The target is a bacterial DUF4240 domain-containing protein, represented by this sequence: MNTVKSTSEILAFKILNRNVNNVWINWAIEMLMAGFDSENLLYLAGENEQTNQFELQKIADRALNELKLDYSDREIVIENYICYLLDEAILEKRSYESVLKNLKDLCIELDYESSLYDFYSLYYAQDDLKYSTHQWYWENANRENINQIIKDYFYKRKASCT

The starting design is a 68-residue minibinder: QIEAVIRLARRLYRRRKSKFSGRPSDALKKVARRLAKRLLKLLEEAEDPDDQEKLADALALAAAIINQ

Structure prediction before any mutation:
Amino acid sequence: MNTVKSTSEILAFKILNRNVNNVWINWAIEMLMAGFDSENLLYLAGENEQTNQFELQKIADRALNELKLDYSDREIVIENYICYLLDEAILEKRSYESVLKNLKDLCIELDYESSLYDFYSLYYAQDDLKYSTHQWYWENANRENINQIIKDYFYKRKASCT
Amino acid sequence: QIEAVIRLARRLYRRRKSKFSGRPSDALKKVARRLAKRLLKLLEEAEDPDDQEKLADALALAAAIINQ
């Protein structure tokens, strides 16, 4: 099934047991605009994130089932999410700082997963360099080059996506 | 993006009297309200008269759903 790009984010939210929020609601609208037709997509698109989480989770699960979206392989879902986030920065839909923060948070959420640890290190190198000329997280990173180092790392990591 | 929003408005309008599980008119009206806000923003930004006409027509369809 050819779906919208933000589905990679939604499936990750599902397997990570995150709350149903405006990311899900916006995804539902994107799916409807792309021509997908699901009763529970319509319900979800009409909700807001202040609705009871039990009800939102129920609607979201039903929508995933109606669309027959597969999230059974956790490693693939997480990899697709990483690649989606990298593209959001590279395509300038979100700032590198914002996406790096998301990837650092994901690293922590996955108990400092080694495959994500470079994002954690780059985040704190960048963060420390806002307030000091010194940082301990990334070799040779300084105020003048940290943004380019992050950008280069994103492009390199994206090359492993396919 | 303009075409996708217009197509959704037309599809919701065609479905305005169909049955949904639970409370079908509430969900349809809620989505139509969100769509109307997006259509209004696009209409304010549109410079092409053809786009303006299509967006205004789609907005009228969303309004019809909201007011039924």

All structures and outcomes described here are computed from predicted complexes, and none is measured.

The binder meets the target with its first two helices and the loop between them. On the first helix, V5 and L8 cover target M33, with L8 also reaching target L32. R11 hydrogen-bonds to the backbone of target L32 and F36, and R15 forms a salt bridge with target D37. In the loop, F20 rests on target L42, while the backbone of S21 bonds to target E39 and Y43. The second helix lays A27, L28, K30 and V31 along target L42, Y43, A45 and G46, and its R34 touches target I25 and bonds to the backbone of target A45 and E47. Each design below is compared with the working design, the best found up to that point.

The first design, L8K+R11F, replaces the leucine on target L32 and M33 and the arginine that bonds to the neighbouring backbone. The modelled interaction gets much weaker, and no reliable pose emerges. Either mutation could be responsible, since lysine brings charge to a hydrophobic patch and phenylalanine cannot donate arginine's hydrogen bonds.

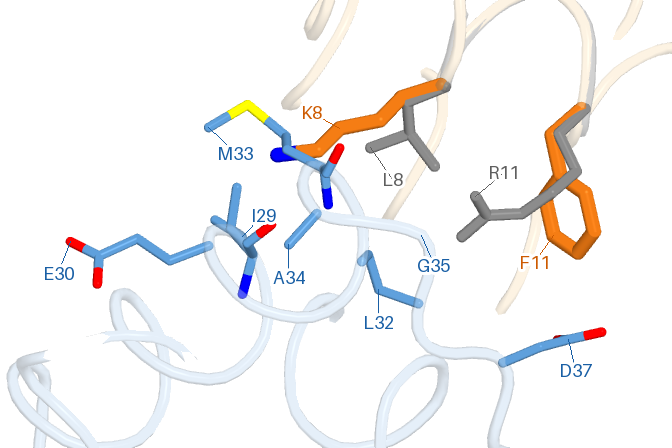
L8K+R11F is overlaid on the earlier pose near target L32, M33, G35 and D37, with old side chains gray, new ones orange and target residues blue. Only one of the repeated predictions is pictured each time, with dashes for its possible hydrogen bonds; some don't hold up in repeat predictions, and the text doesn't count them.

R34Q+R38E changes two arginines of the second helix, one bonded to the backbone of target A45 and E47, the other grazing target I29 and M33. This design is predicted to bind far more weakly, and its placement is uncertain. Trading two positive charges for a neutral and a negative one plausibly suits this acidic target poorly.

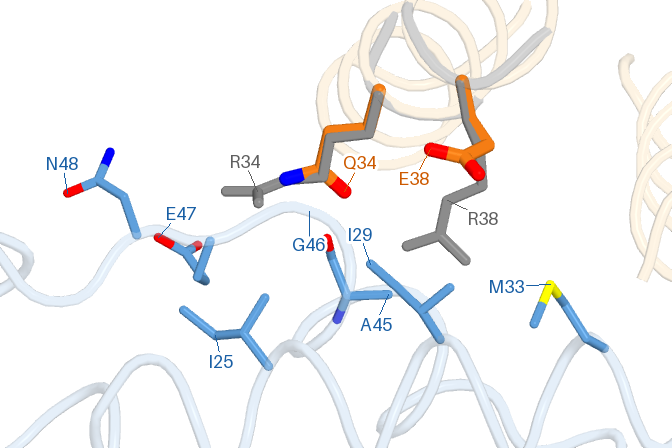
R34Q+R38E is overlaid on the earlier pose beside target I29, M33, A45 and E47.

L28H+R34E alters the same backbone-binding R34 along with the leucine that lies against target L42. The modelled interaction weakens, with no dependable pose to inspect. Glutamate would be expected to repel backbone carbonyl oxygens, and histidine is a more polar partner for a leucine, but their effects cannot be separated.

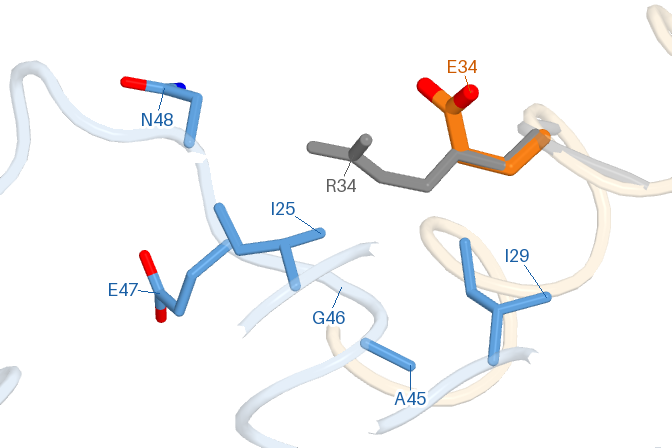
R34E is overlaid on the earlier pose near target I25, A45 and E47.

In L8M+F20I, the residues covering target L32 and M33 and target L42, respectively, are exchanged for other hydrophobic ones. Predicted binding is weaker, and the binder's position is unresolved. Shape may therefore matter as well as hydrophobicity at one or both sites.

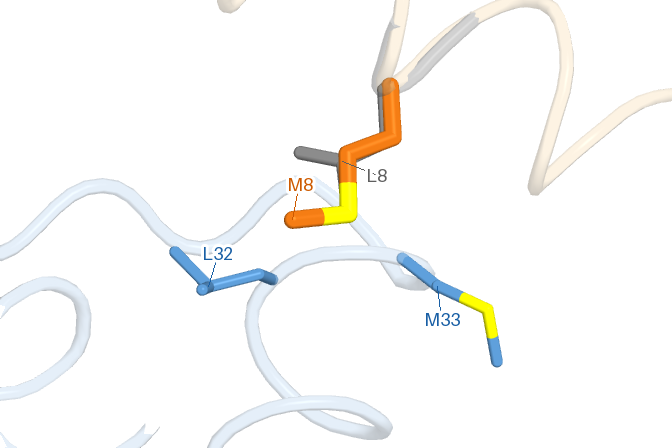
L8M is overlaid on the earlier pose next to target L32 and M33.

R34W changes only the arginine that touches target I25 and bonds to target A45 and E47. The result is a weaker modelled interaction without a trustworthy pose. A rigid, uncharged ring is probably ill suited to reaching the backbone there.

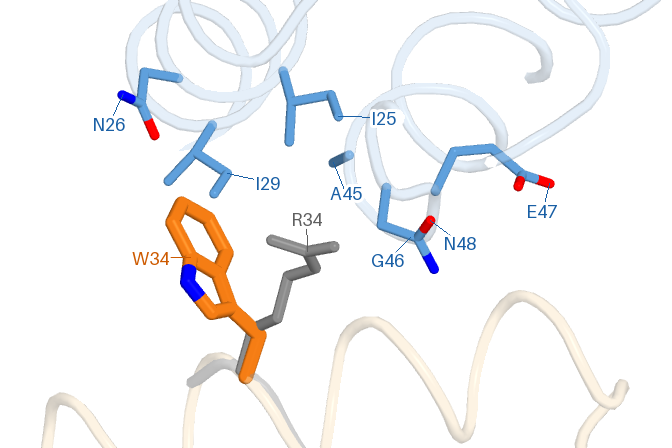
R34W is overlaid on the earlier pose among target I25, I29, A45 and E47.

R34K puts lysine in place of that same arginine. This design is predicted to bind more tightly and becomes the working design. K34 keeps both backbone hydrogen bonds and lies against target G46, while binder K30 gains a salt bridge to target E47. Lysine's smaller charged tip may fit this backbone site better than arginine's broad one.

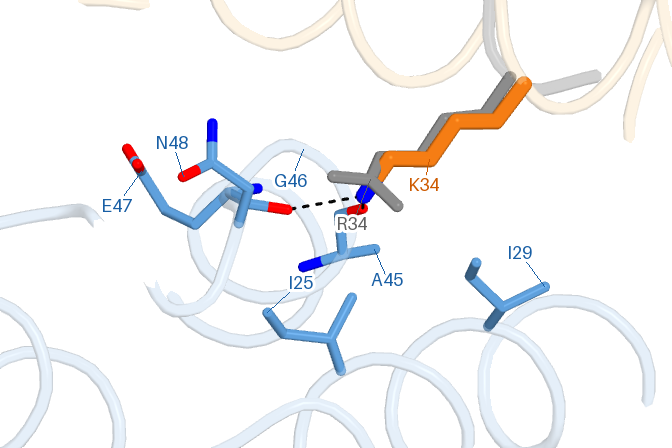
R34K is shown with target I25, A45, G46 and E47.

A4G+P24T removes a methyl group that contacts target M33 and replaces a proline with no consistent target contact. The modelled interaction gets stronger, and both mutations are carried forward. G4 only brushes target M33, whereas T24 hydrogen-bonds to target E39 and Y43. Binder R23 also comes close to the like-charged target R62. The new bonds, made possible by threonine's polar groups, offer a likely explanation, although neither mutation is tested alone.

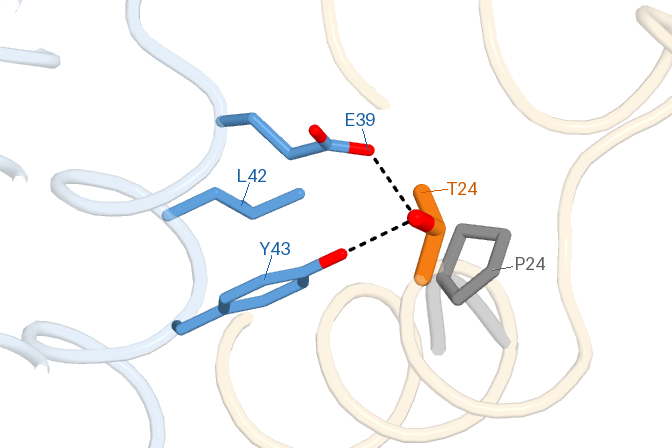
P24T is shown with target E39, L42 and Y43.

L8E+R38K changes the leucine on target L32 and M33 and the arginine at the fringe of target I29 and M33. Predicted binding falls sharply. E8 still lies on both target residues and K38 rests on target M33, but binder R11 gives up its backbone bonds for a salt bridge with target D37. The cost may come from pressing a carboxylate onto a hydrophobic surface and from the shift of R11.

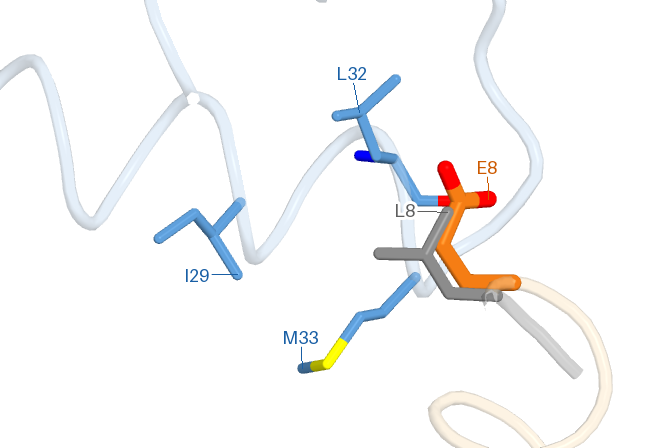
L8E is shown against target I29, L32 and M33.

Q1F+K34Y places aromatic rings at the terminal glutamine, which skims target M33, and at the lysine bonded to target A45 and E47. The modelled interaction becomes much weaker, and no convincing pose is found. This agrees with the result for tryptophan at position 34, though Q1F may contribute.

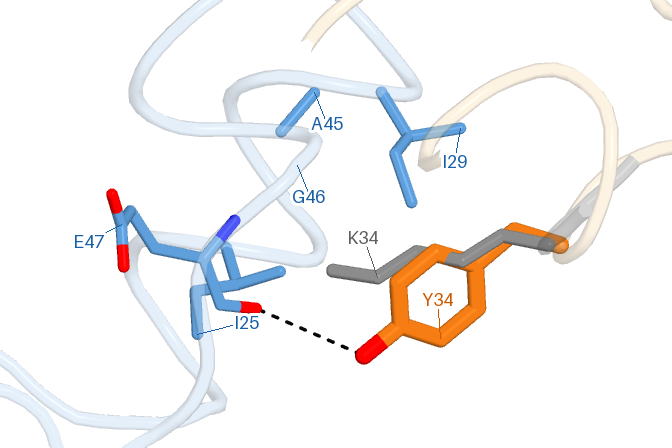
K34Y is overlaid on the earlier pose near target A45, G46 and E47.

L12S+K34R replaces a leucine in slight contact with target L42 and returns the lysine beside target G46 to arginine. The design is predicted to bind much more weakly. R34 retains the backbone bonds but not the contact with target G46, and S12 has no lasting partner on the target. The reversal presumably undoes the earlier gain, and serine may also leave the binder's own helices less well supported.

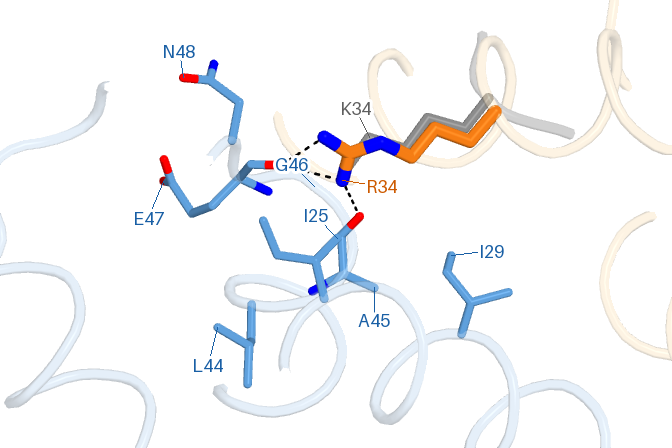
K34R is shown with target I25, A45, G46 and E47.

V5I+A27L enlarges two residues, the valine on target M33 and the alanine now sitting against target L42 and Y43. A far weaker modelled interaction follows, with the pose left in doubt. Crowding at either site is a reasonable guess, as an alanine already in contact may have little room to grow.

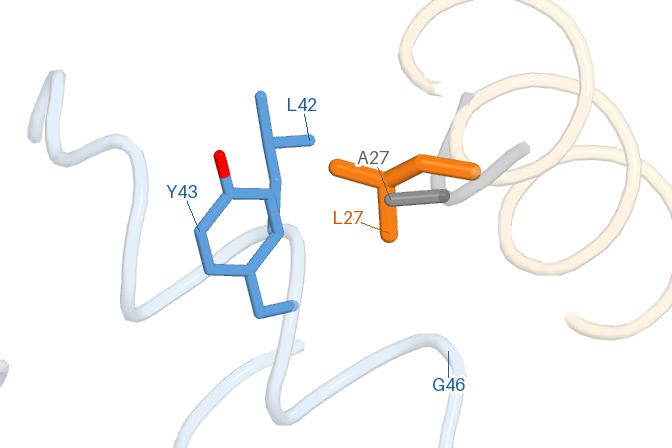
A27L is overlaid on the earlier pose beside target L42, Y43 and G46.

V5A+F20Q shortens the valine on target M33 and replaces the loop phenylalanine, which by now has no regular target contact. The design is predicted to bind more tightly, so both mutations join the working design. A5 touches target M33 only lightly, and Q20 stays clear of the target. The contacts do not explain this gain.

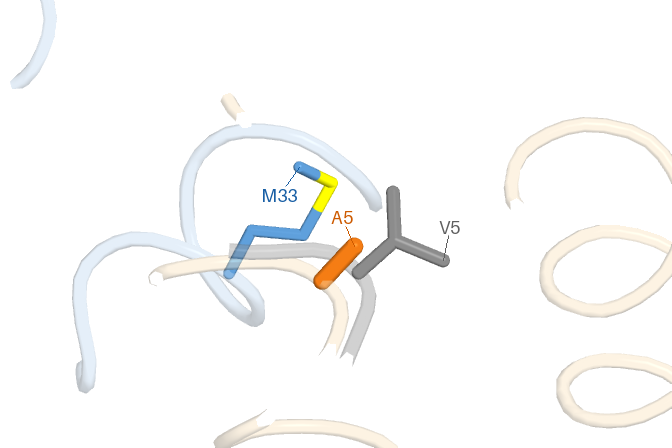
V5A is shown next to target M33.

R23A+V31S removes an arginine that lies on target Y43, close to target R62, and a valine seated on target L42 and A45. The modelled interaction weakens greatly. A23 scarcely reaches target Y43, S31 bonds to the backbone of target L42 and G46, and binder K34 loses contact with target G46. New hydrogen bonds and relief from a like charge apparently fail to make up for the lost nonpolar packing.

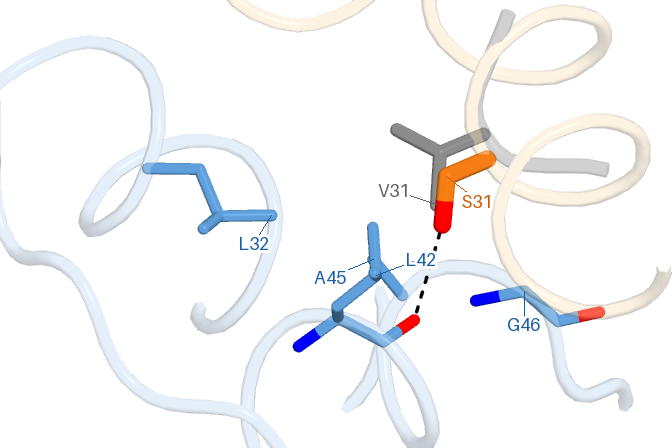
V31S is shown among target L32, L42, A45 and G46.

R7E+R15K changes an arginine that grazes target M33 and another whose salt bridge is now with target E39. Predicted binding is about the same, and the working design is retained. E7 makes no stable contact, K15 merely brushes target L42, and binder T24 loses its bond to target E39. These bonds to target E39 may contribute little.

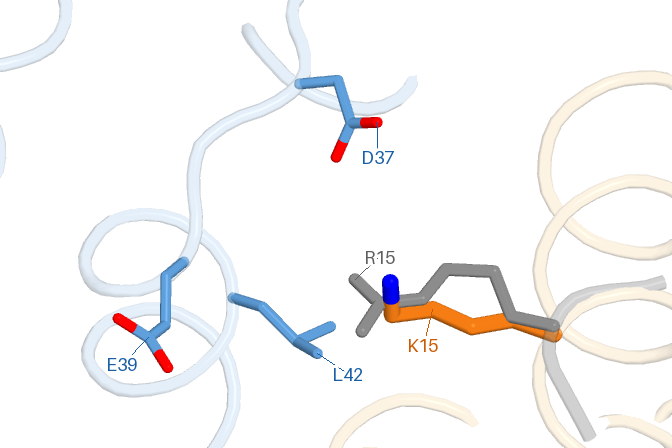
R15K is shown with target D37, E39 and L42.

R15K+D57E pairs the same replacement of the salt-bridging arginine with a mutation on the third helix, which has no persistent target contact at that position. The modelled interaction is essentially unchanged, and neither mutation is kept. Both bonds to target E39 again disappear, while E57 remains uninvolved. Two such results suggest that this salt bridge is dispensable.

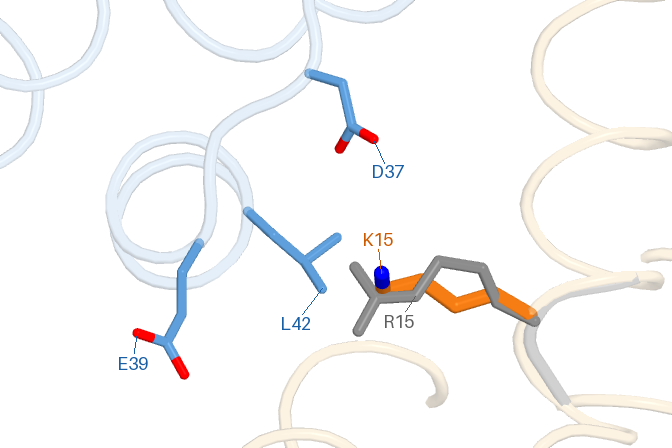
R15K is shown near target D37, E39 and L42.

G4A+L8N restores alanine at the glycine bordering target M33 and replaces the leucine on target L32 and M33. This design is predicted to bind far more weakly. A4 makes no consistent contact, and N8 bonds to the backbone of both target residues while still touching M33. Other contacts rearrange, with binder K34 losing its hold on target A45 and G46. As with glutamate, a polar group seems a poor substitute for leucine here, although G4A may share the cost.

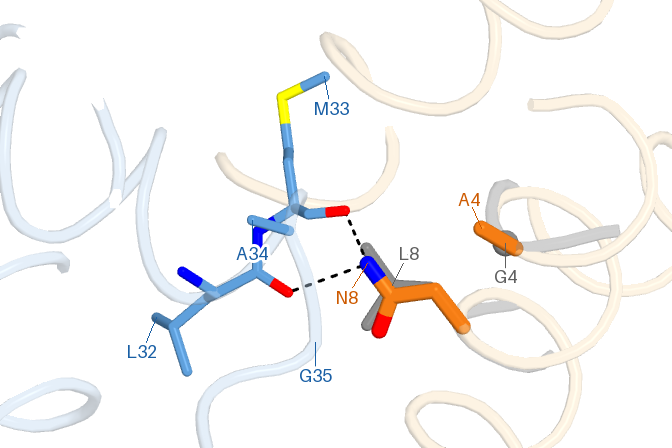
G4A+L8N is shown near target L32, M33 and G35, with the earlier binder overlaid on the new pose.

The best design overall is A4G+V5A+F20Q+P24T+R34K, which has a confidently modelled interface and is predicted to bind much more tightly than the starting design. Its sequence is: QIEGAIRLARRLYRRRKSKQSGRTSDALKKVARKLAKRLLKLLEEAEDPDDQEKLADALALAAAIINQ

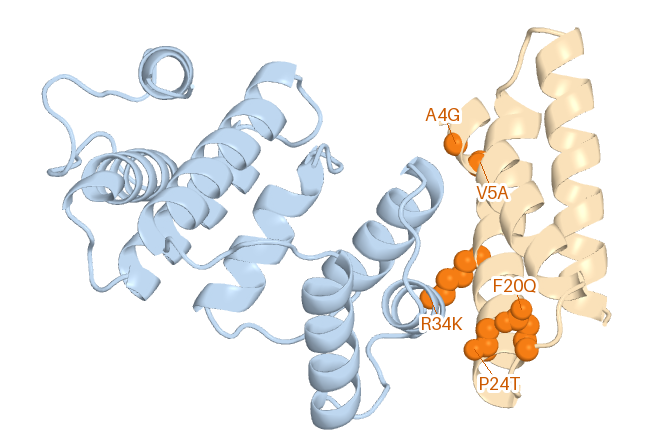
The final complex is shown with the target pale blue, the binder pale orange and the side chains that differ from the start as orange spheres.

Against this target, the predictions favor hydrophobic cover for two patches: binder L8 on target L32 and M33, and binder A27, L28 and V31 on target L42, Y43 and A45. Around these patches they favor hydrogen-bond donors, with R11 reaching the backbone of target L32, G35 and F36, and T24 meeting target Y43 and E39. Position 34 is best served by lysine, which bonds to the backbone of target A45 and E47 and outperforms both arginine and tryptophan in direct comparison.

The remaining preferences rest on paired mutations and are less certain. Small residues suit binder positions 4 and 5, position 20 need not be hydrophobic, and position 15 accepts lysine or arginine. The models argue against polar or charged residues at 8 and 31, added bulk at 5 and 27, and acidic replacements at 34 and 38.